# Minibinder design review: a Bacteroidota phosphoesterase

The target is a calcineurin-like phosphoesterase domain-containing protein from a Bacteroidota bacterium.

Target sequence: MEFKNLVAVIGDIHGCYYTLSALYEKIINYTSEIYSVGDLIDRGNYSKDVIEFCIEFNIKPVLGNHEFMLLDVLEKPNQSKLDLHFRNGGMKTANSYFKLTDESKLEEYREALNNANHFKFLKSLPYFIELETVMISHAGFHSYYDTEKIIWSRDKPPKLNKLQIFGHTPLKSPLHKKNYFLNIDTGAVYNQKLTAVIIDLDTGKIIDFISIETKFIDIT

Starting minibinder: MDNSDAIQIYDDVQDDISEEAKATMRGFLDQYEAILVGGAETPEGKAKQKALSKEFRAFLKTL

The two are predicted to dock like this:
């Protein structure tokens, strides 16, 4: 029995690098074709390391609302956007790149991301990834044109002819509605677990769920 | 009741309620997530979750 065309999709990571690393070691027993629902950064301790891990191991994320907030404040800065980013755990992301002080400037933050090639990586993230039998987005595929809903919505998306895989709204366990959607955000940064789903891309069938309980170092 | 319960309830009812009720439901979901961010397993988080769940159940009865 062989499953030749397997892919993995990882739920919201939020800087949980050590949990991600442990999850990855289990995923590679199934496949090296790995996607993420976004929200790589904020709240957890190791956002920089999570991004570096994704680049090094060719994990392909969609854009989450946390990545959008960071890009937005760094590209078109104002105090309201900075407050929004920091209110949503962005201080932890900044601190993963450099020691944030009262005198720190957005210029230093942008330079840190540029020096690591992380700004270019984040700008390249698509709002969705359409595969043969599944659709991946951060908050559900609501439309081609309403990108705000794709990264912010808590509503269930319209039905597609494909299983939709997304995160954004944390749960204790994956929420699967057969032939409709799968929410894989199991609240890693909230001391729960980081989950990946293994999909047979030829059929769209769920082969397995893999979870790692949150490593405490990621959230202290 | 926790954040996971509230989400499942919203998924179950959202096709059958008004846009105004959906906005209120989203507000509840935001509050449940704020409790997670602040530490749901702390004594303060548990107290907030209990109070919010009482409010949420009362709102659900109006639907």
């Amino acid at each position: 029995m062989e499953f030749k065309n397997l892919v993995a999709v990882i739920g919201d990571i939020h800087g949980c690098y050590y949990t991600l690393s442990a999850l990855y070691e289990k995923i590679i027993n199934y496949t090296s074709e790995i996607y993420s629902v976004g929200d790589l950064i904020d709240r957890g301790n190791y956002s920089k390391d999570v991004i570096e891990f994704c680049i090094e191991f060719n994990i392909k994320p969609v854009l989450g609302n946390h990545e959008f907030m960071l890009l937005d404040v760094l590209e078109k800065p104002n105090q309201s956007k900075l407050d929004l980013h920091f209110r949503n755990g962005g201080m932890k992301t900044a601190n993963s790149y450099f020691k944030l002080t009262d005198e720190s400037k957005l210029e230093e933050y942008r330079e840190a991301l540029n020096n690591a090639n992380h700004f270019k990586f984040l700008k390249s993230l698509p709002y969705f990834i359409e595969l043969e039998t599944v659709m991946i987005s951060h908050a559900g595929f609501h439309s081609y044109y309403d990108t705000e809903k794709i990264i912010w919505s808590r509503d269930k998306p319209p039905k597609l002819n494909k299983l939709q895989i997304f995160g954004h709204t944390p749960l204790k366990s994956p929420l699967h509605k057969k032939n409709y959607f799968l929410n894989i955000d199991t609240g890693a940064v909230y001391n729960q677990k980081l989950t990946a789903v293994i999909i047979d891309l030829d059929t769209g069938k769920i082969i397995d769920f893999i979870s790692i309980e949150t490593k405490f170092i990621d959230i202290t | 009741m926790d954040n996971s319960d509230a989400i499942q309830i919203y998924d179950d009812v959202q096709d059958d309620i008004s846009e105004e009720a959906k906005a209120t439901m989203r507000g509840f979901l935001d509050q449940y997530e704020a409790i997670l961010v602040g530490g749901a397993e702390t004594p303060e988080g548990k107290a907030k979750q209990k109070a919010l769940s009482k409010e949420f159940r009362a709102f659900l009865k109006t639907l």

All structures and outcomes described here are model predictions, and none is an experimental measurement.

## 1. I7M

The replacement I7M ranks better than the starting design and becomes the running best. In the binder's first helix, M7 touches target T169 and L171, just as I7 does. Unbranched, flexible methionine may settle against these loop residues more easily, although the contacts themselves do not explain the gain.

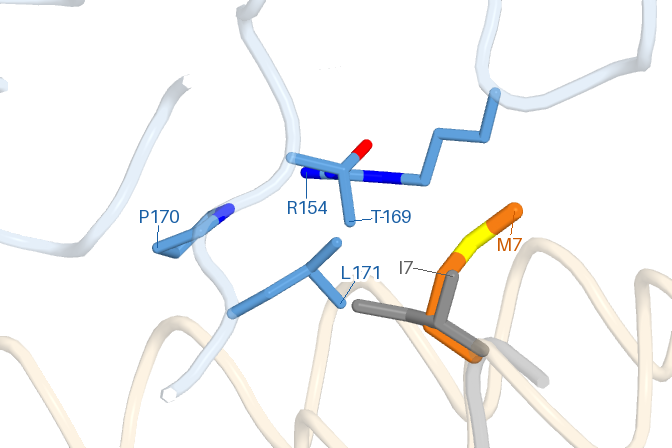
I7M beside target R154, T169, P170 and L171, with the old side chain gray, the new one orange and target residues blue. Only one of the repeated predictions is pictured each time, with dashes for its possible hydrogen bonds; the text counts only contacts that most of the models share.

## 2. E33F

E33F ranks far worse than the running best and is dropped. In the binder's second helix, E33 forms salt bridges with target R43 and R154 and rests against P170. With phenylalanine, the model cannot place the binder reliably, plausibly because a bulky nonpolar ring now faces arginines that have lost an acidic partner.

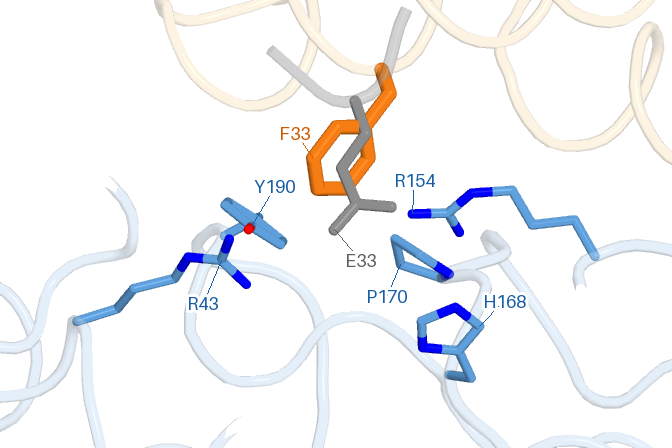
E33F with target R43, R154, H168, P170 and Y190.

## 3. L36H

L36H is computed to be strongly unfavorable. Binder L36, on the second helix, lies against target P170 and Y190, whereas histidine keeps only Y190. Binder E33 also loses P170, and binder V37 shifts from Y190 to R43. A polar ring seems to cover this hydrophobic patch poorly, despite new polar contacts from the first helix.

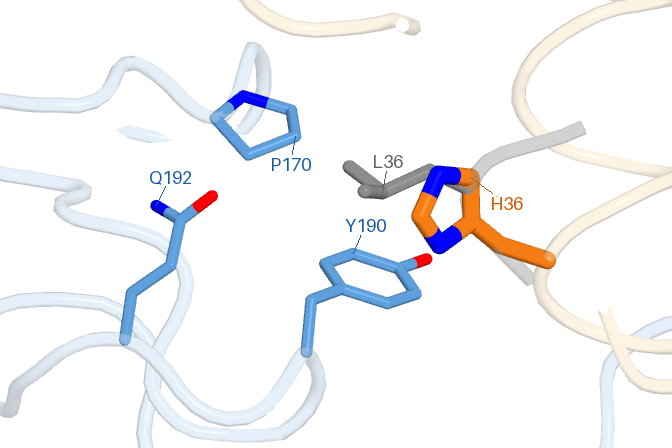
L36H near target P170, Y190 and Q192.

## 4. L29W

With L29W, the candidate ranks worse. Binder L29, in the second helix, leans on target R154, and tryptophan extends that contact to T169 and P170. However, the salt bridges from binder D30 to target R154 and from binder D11 to target K177 disappear. The large ring probably gains its surface by disturbing other pairings.

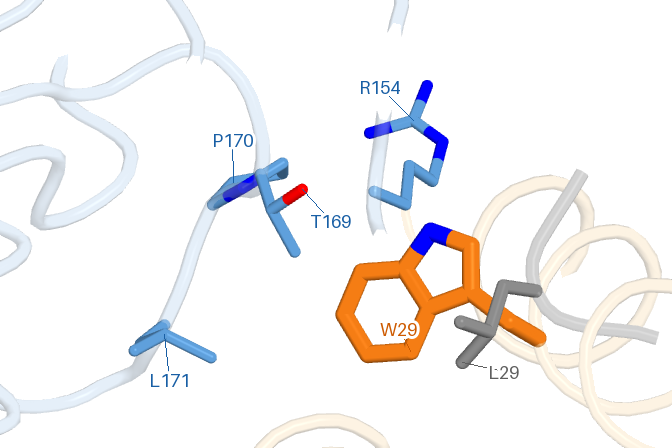
L29W among target R154, T169, P170 and L171.

## 5. L29R

Arginine at the same position, L29R, ranks far worse. Leucine's contact with target R154 gives way to an uncertain binding arrangement, perhaps because one positive charge now sits beside another. Together with the tryptophan result, this suggests a site suited to a moderately sized, uncharged side chain.

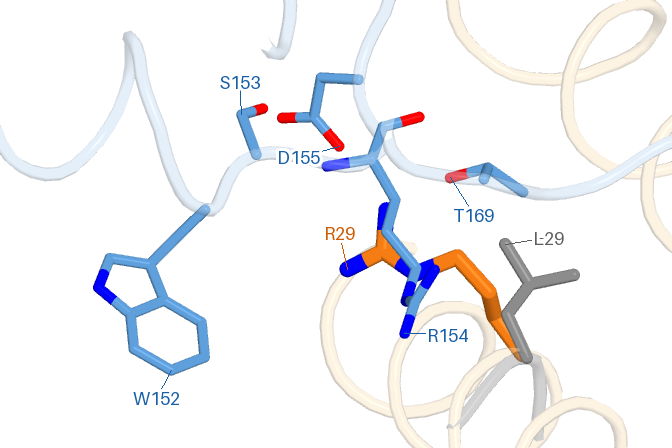
L29R laid onto the earlier design's pose, with target W152, S153, R154, D155 and T169.

## 6. D2L and L36M

Together, D2L and L36M are computed to be highly unfavorable. In the binder's opening loop, L2 still touches target K172 but cannot make aspartate's salt bridge, and binder S4 loses its hydrogen bond to the K172 backbone. Binder M36 preserves leucine's contacts with target P170 and Y190. The losses around K172 are a plausible cause, but neither replacement is tested alone.

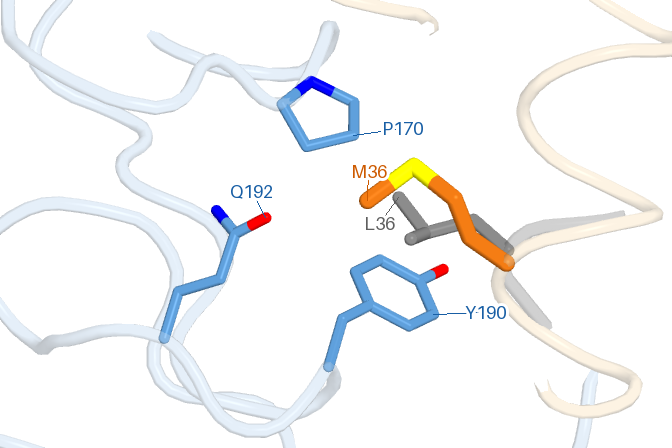
L36M beside target P170, Y190 and Q192.

## 7. R26L

R26L ranks far below the running best. Binder R26, on the second helix, forms a salt bridge with target D155, while leucine only rests against R154. Binder K22 picks up a bridge to D155, but binder Y10 loses its close packing there and binder E33 loses its bridge to target R43. The arginine appears to support a network that the nearby lysine cannot restore.

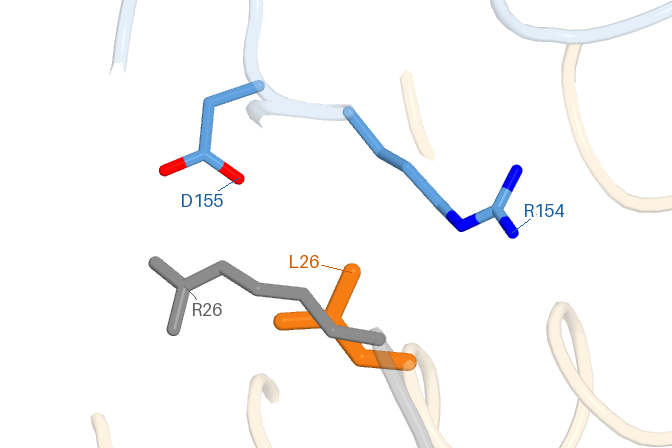
R26L with target R154 and D155.

## 8. D11Y and E33Q

The candidate combining D11Y and E33Q ranks about level with the running best and is not kept. On the binder's first helix, Y11 trades a salt bridge to target K177 for packing against K156, L175 and F181, plus a backbone hydrogen bond to K156. Binder Q33 gives up the bridges to target R43 and R154, keeps P170 and hydrogen-bonds to Y190. Added packing may offset the lost charge pairs, though the two effects cannot be separated.

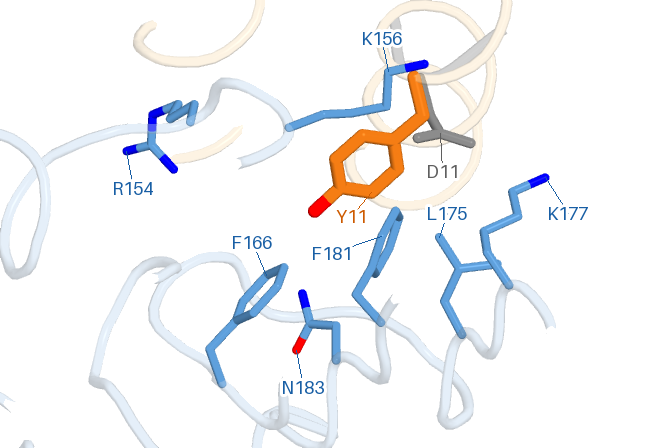
D11Y among target R154, K156, F166, L175, K177, F181 and N183.

## 9. Q14H and V37D

Q14H with V37D ranks better, and both are carried into the new running best. In the binder's first helix, H14 reproduces glutamine's contacts with target D155 and K156, including the hydrogen bond to the K156 backbone. On the second helix, D37 stays against target Y190 and adds a salt bridge to R43. Binder D11 also gains polar contacts with target K156, and binder E33 a hydrogen bond to Y190. Extra acid near R43 makes chemical sense, but the credit belongs to the pair.

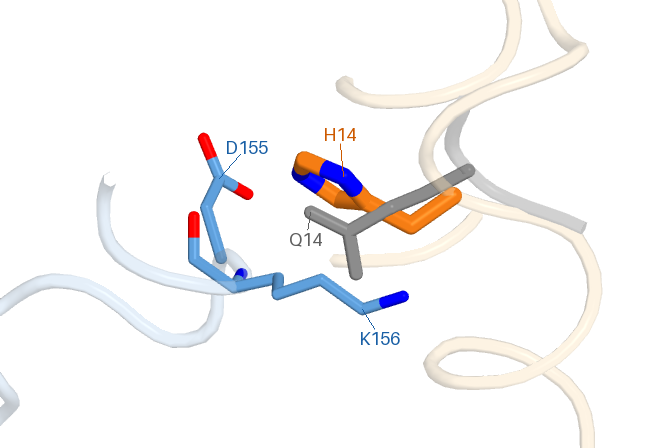
Q14H next to target D155 and K156.

## 10. Y10D and L29R

Combining Y10D with L29R ranks much worse. Binder Y10, in the first helix, lies against target D155 and hydrogen-bonds to it, while binder L29 touches R154. The replacements would put like charges together at both sites, and no dependable complex emerges. Since L29R is already strongly unfavorable alone, the candidate says little about Y10D itself.

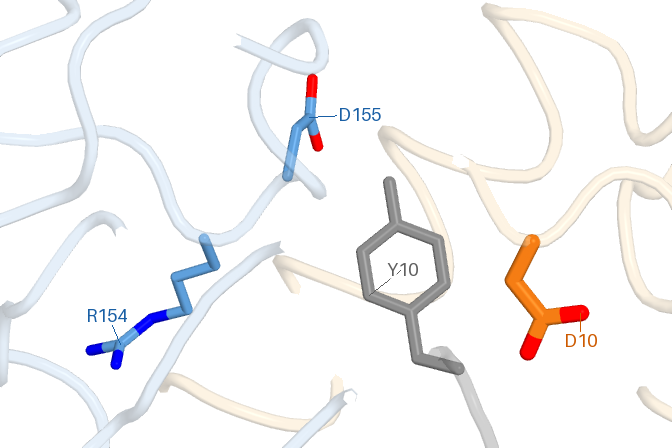
Y10D laid onto the earlier design's pose, beside target R154 and D155.

## 11. E33K

The charge reversal E33K is computed to be strongly unfavorable. In the running best, binder E33 bridges target R43 and R154, touches P170 and Y190, and hydrogen-bonds to Y190. Lysine leaves the binder's placement unresolved, as might be expected from repulsion by the arginines.

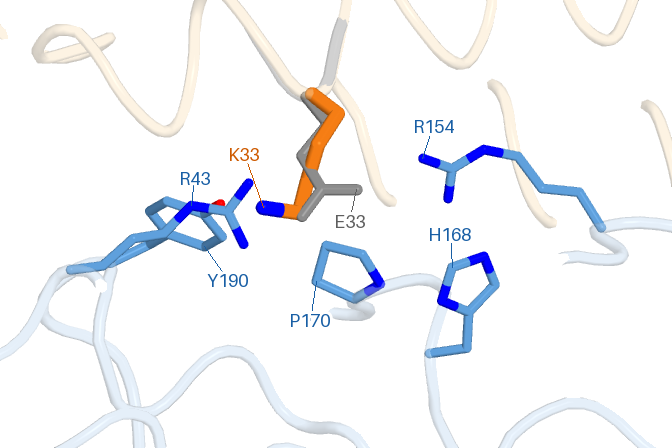
E33K laid onto the earlier design's pose, with target R43, R154, H168, P170 and Y190.

## 12. M7Y

M7Y leaves the ranking essentially unchanged, so methionine stays. Tyrosine retains target T169 and L171, reaches L175 on a strand and hydrogen-bonds to N183. Meanwhile, binder H14 loses its hydrogen bond to the target K156 backbone, and binder D11 moves from L175 to F181. The site evidently has room for a ring, but gains and losses seem to cancel.

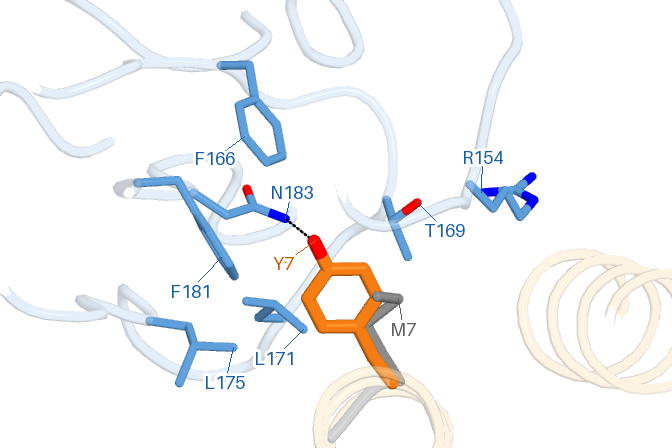
M7Y among target R154, F166, T169, L171, L175, F181 and N183.

## 13. D11M

D11M is computed to be favorable and joins the running best. Binder D11 makes salt bridges with target K156 and K177 and touches L175. Methionine gives these up, keeps the backbone hydrogen bond to K156, and nestles against D155, K156 and F181. Covering the phenylalanine ring and the lysine's hydrocarbon stem may be worth more here than pairing charges.

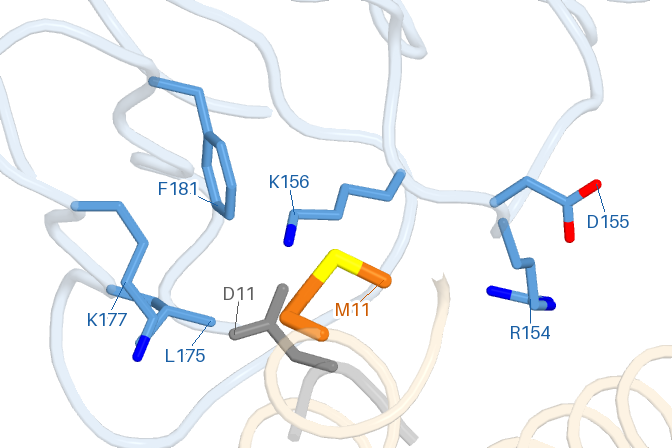
D11M with target R154, D155, K156, L175, K177 and F181.

## 14. Q8E

Q8E ranks far worse. Binder Q8, on the first helix, rests against target L175, and with glutamate the model finds no convincing arrangement. A charge may be costly against this hydrophobic residue, but that contact alone does not explain so large an effect.

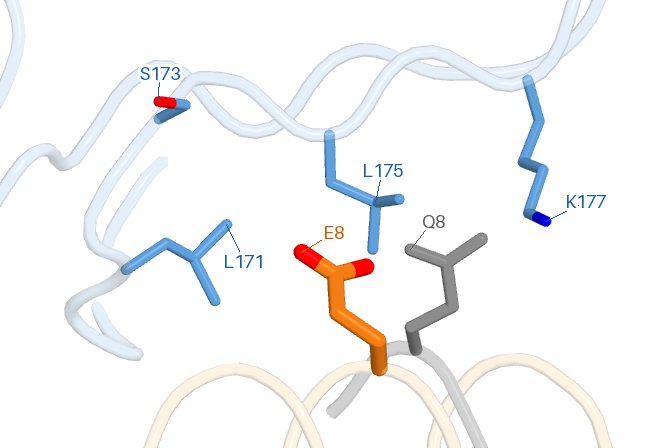
Q8E laid onto the earlier design's pose, near target L171, S173, L175 and K177.

## 15. E33W

E33W ranks worse and is not adopted. Tryptophan keeps only target P170, losing glutamate's salt bridges to R43 and R154 and its contacts with Y190. The setback is smaller than for E33F, possibly because binder D37 is now present to pair with R43, although both the ring and the surrounding design differ.

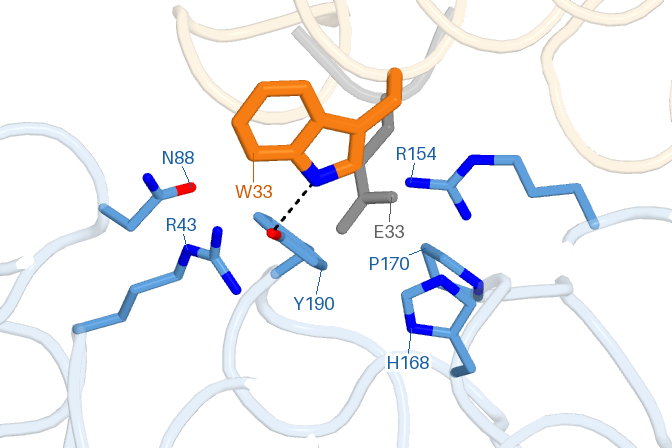
E33W with target R43, N88, R154, H168, P170 and Y190.

## The final design

The best design overall is candidate 13, which carries I7M, D11M, Q14H and V37D. It ranks far better than the start, and its interface is predicted with confidence.

Final sequence: MDNSDAMQIYMDVHDDISEEAKATMRGFLDQYEAILDGGAETPEGKAKQKALSKEFRAFLKTL

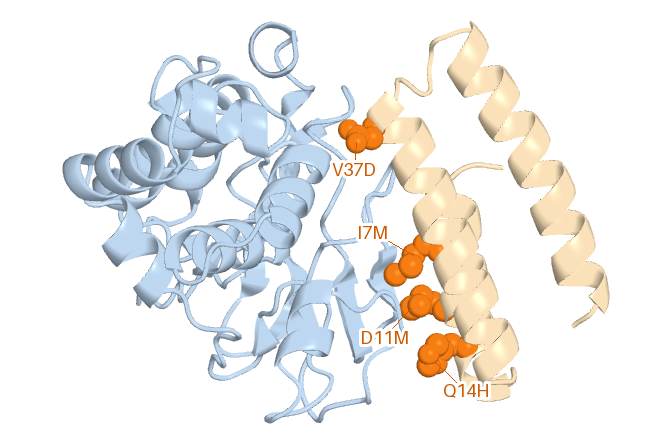
The whole final complex, with the target pale blue, the binder pale orange and side chains that differ from the start as orange spheres.

## What the predictions favor

Along the binder's first helix, the predictions favor uncharged side chains on the target's nonpolar surfaces: methionine at 7 against T169 and L171, methionine at 11 against K156 and F181, and glutamine rather than glutamate at 8 against L175. Polar contacts surround them. Binder D2, N3 and S4 hold the target's P170–K172 loop, Y10 and H14 meet D155 and K156, and D12 and D15 pair with K177 and K156, respectively. Most of these polar positions are not tested individually.

Along the second helix, the predictions favor complementary charges: binder R26 for target D155, D30 for R154, E33 for R43 and R154, and D37 for R43, the last supported only together with H14. Leucine suits both position 29, against target R154, and position 36, against P170 and Y190.

The replacements to avoid are positive charges or bulky rings at binder positions 29 and 33, histidine at 36, leucine at 26 and glutamate at 8. Reaching more target residues, as tyrosine at 7 and tryptophan at 29 do, brings no predicted benefit in these candidates, where existing polar contacts are lost in exchange.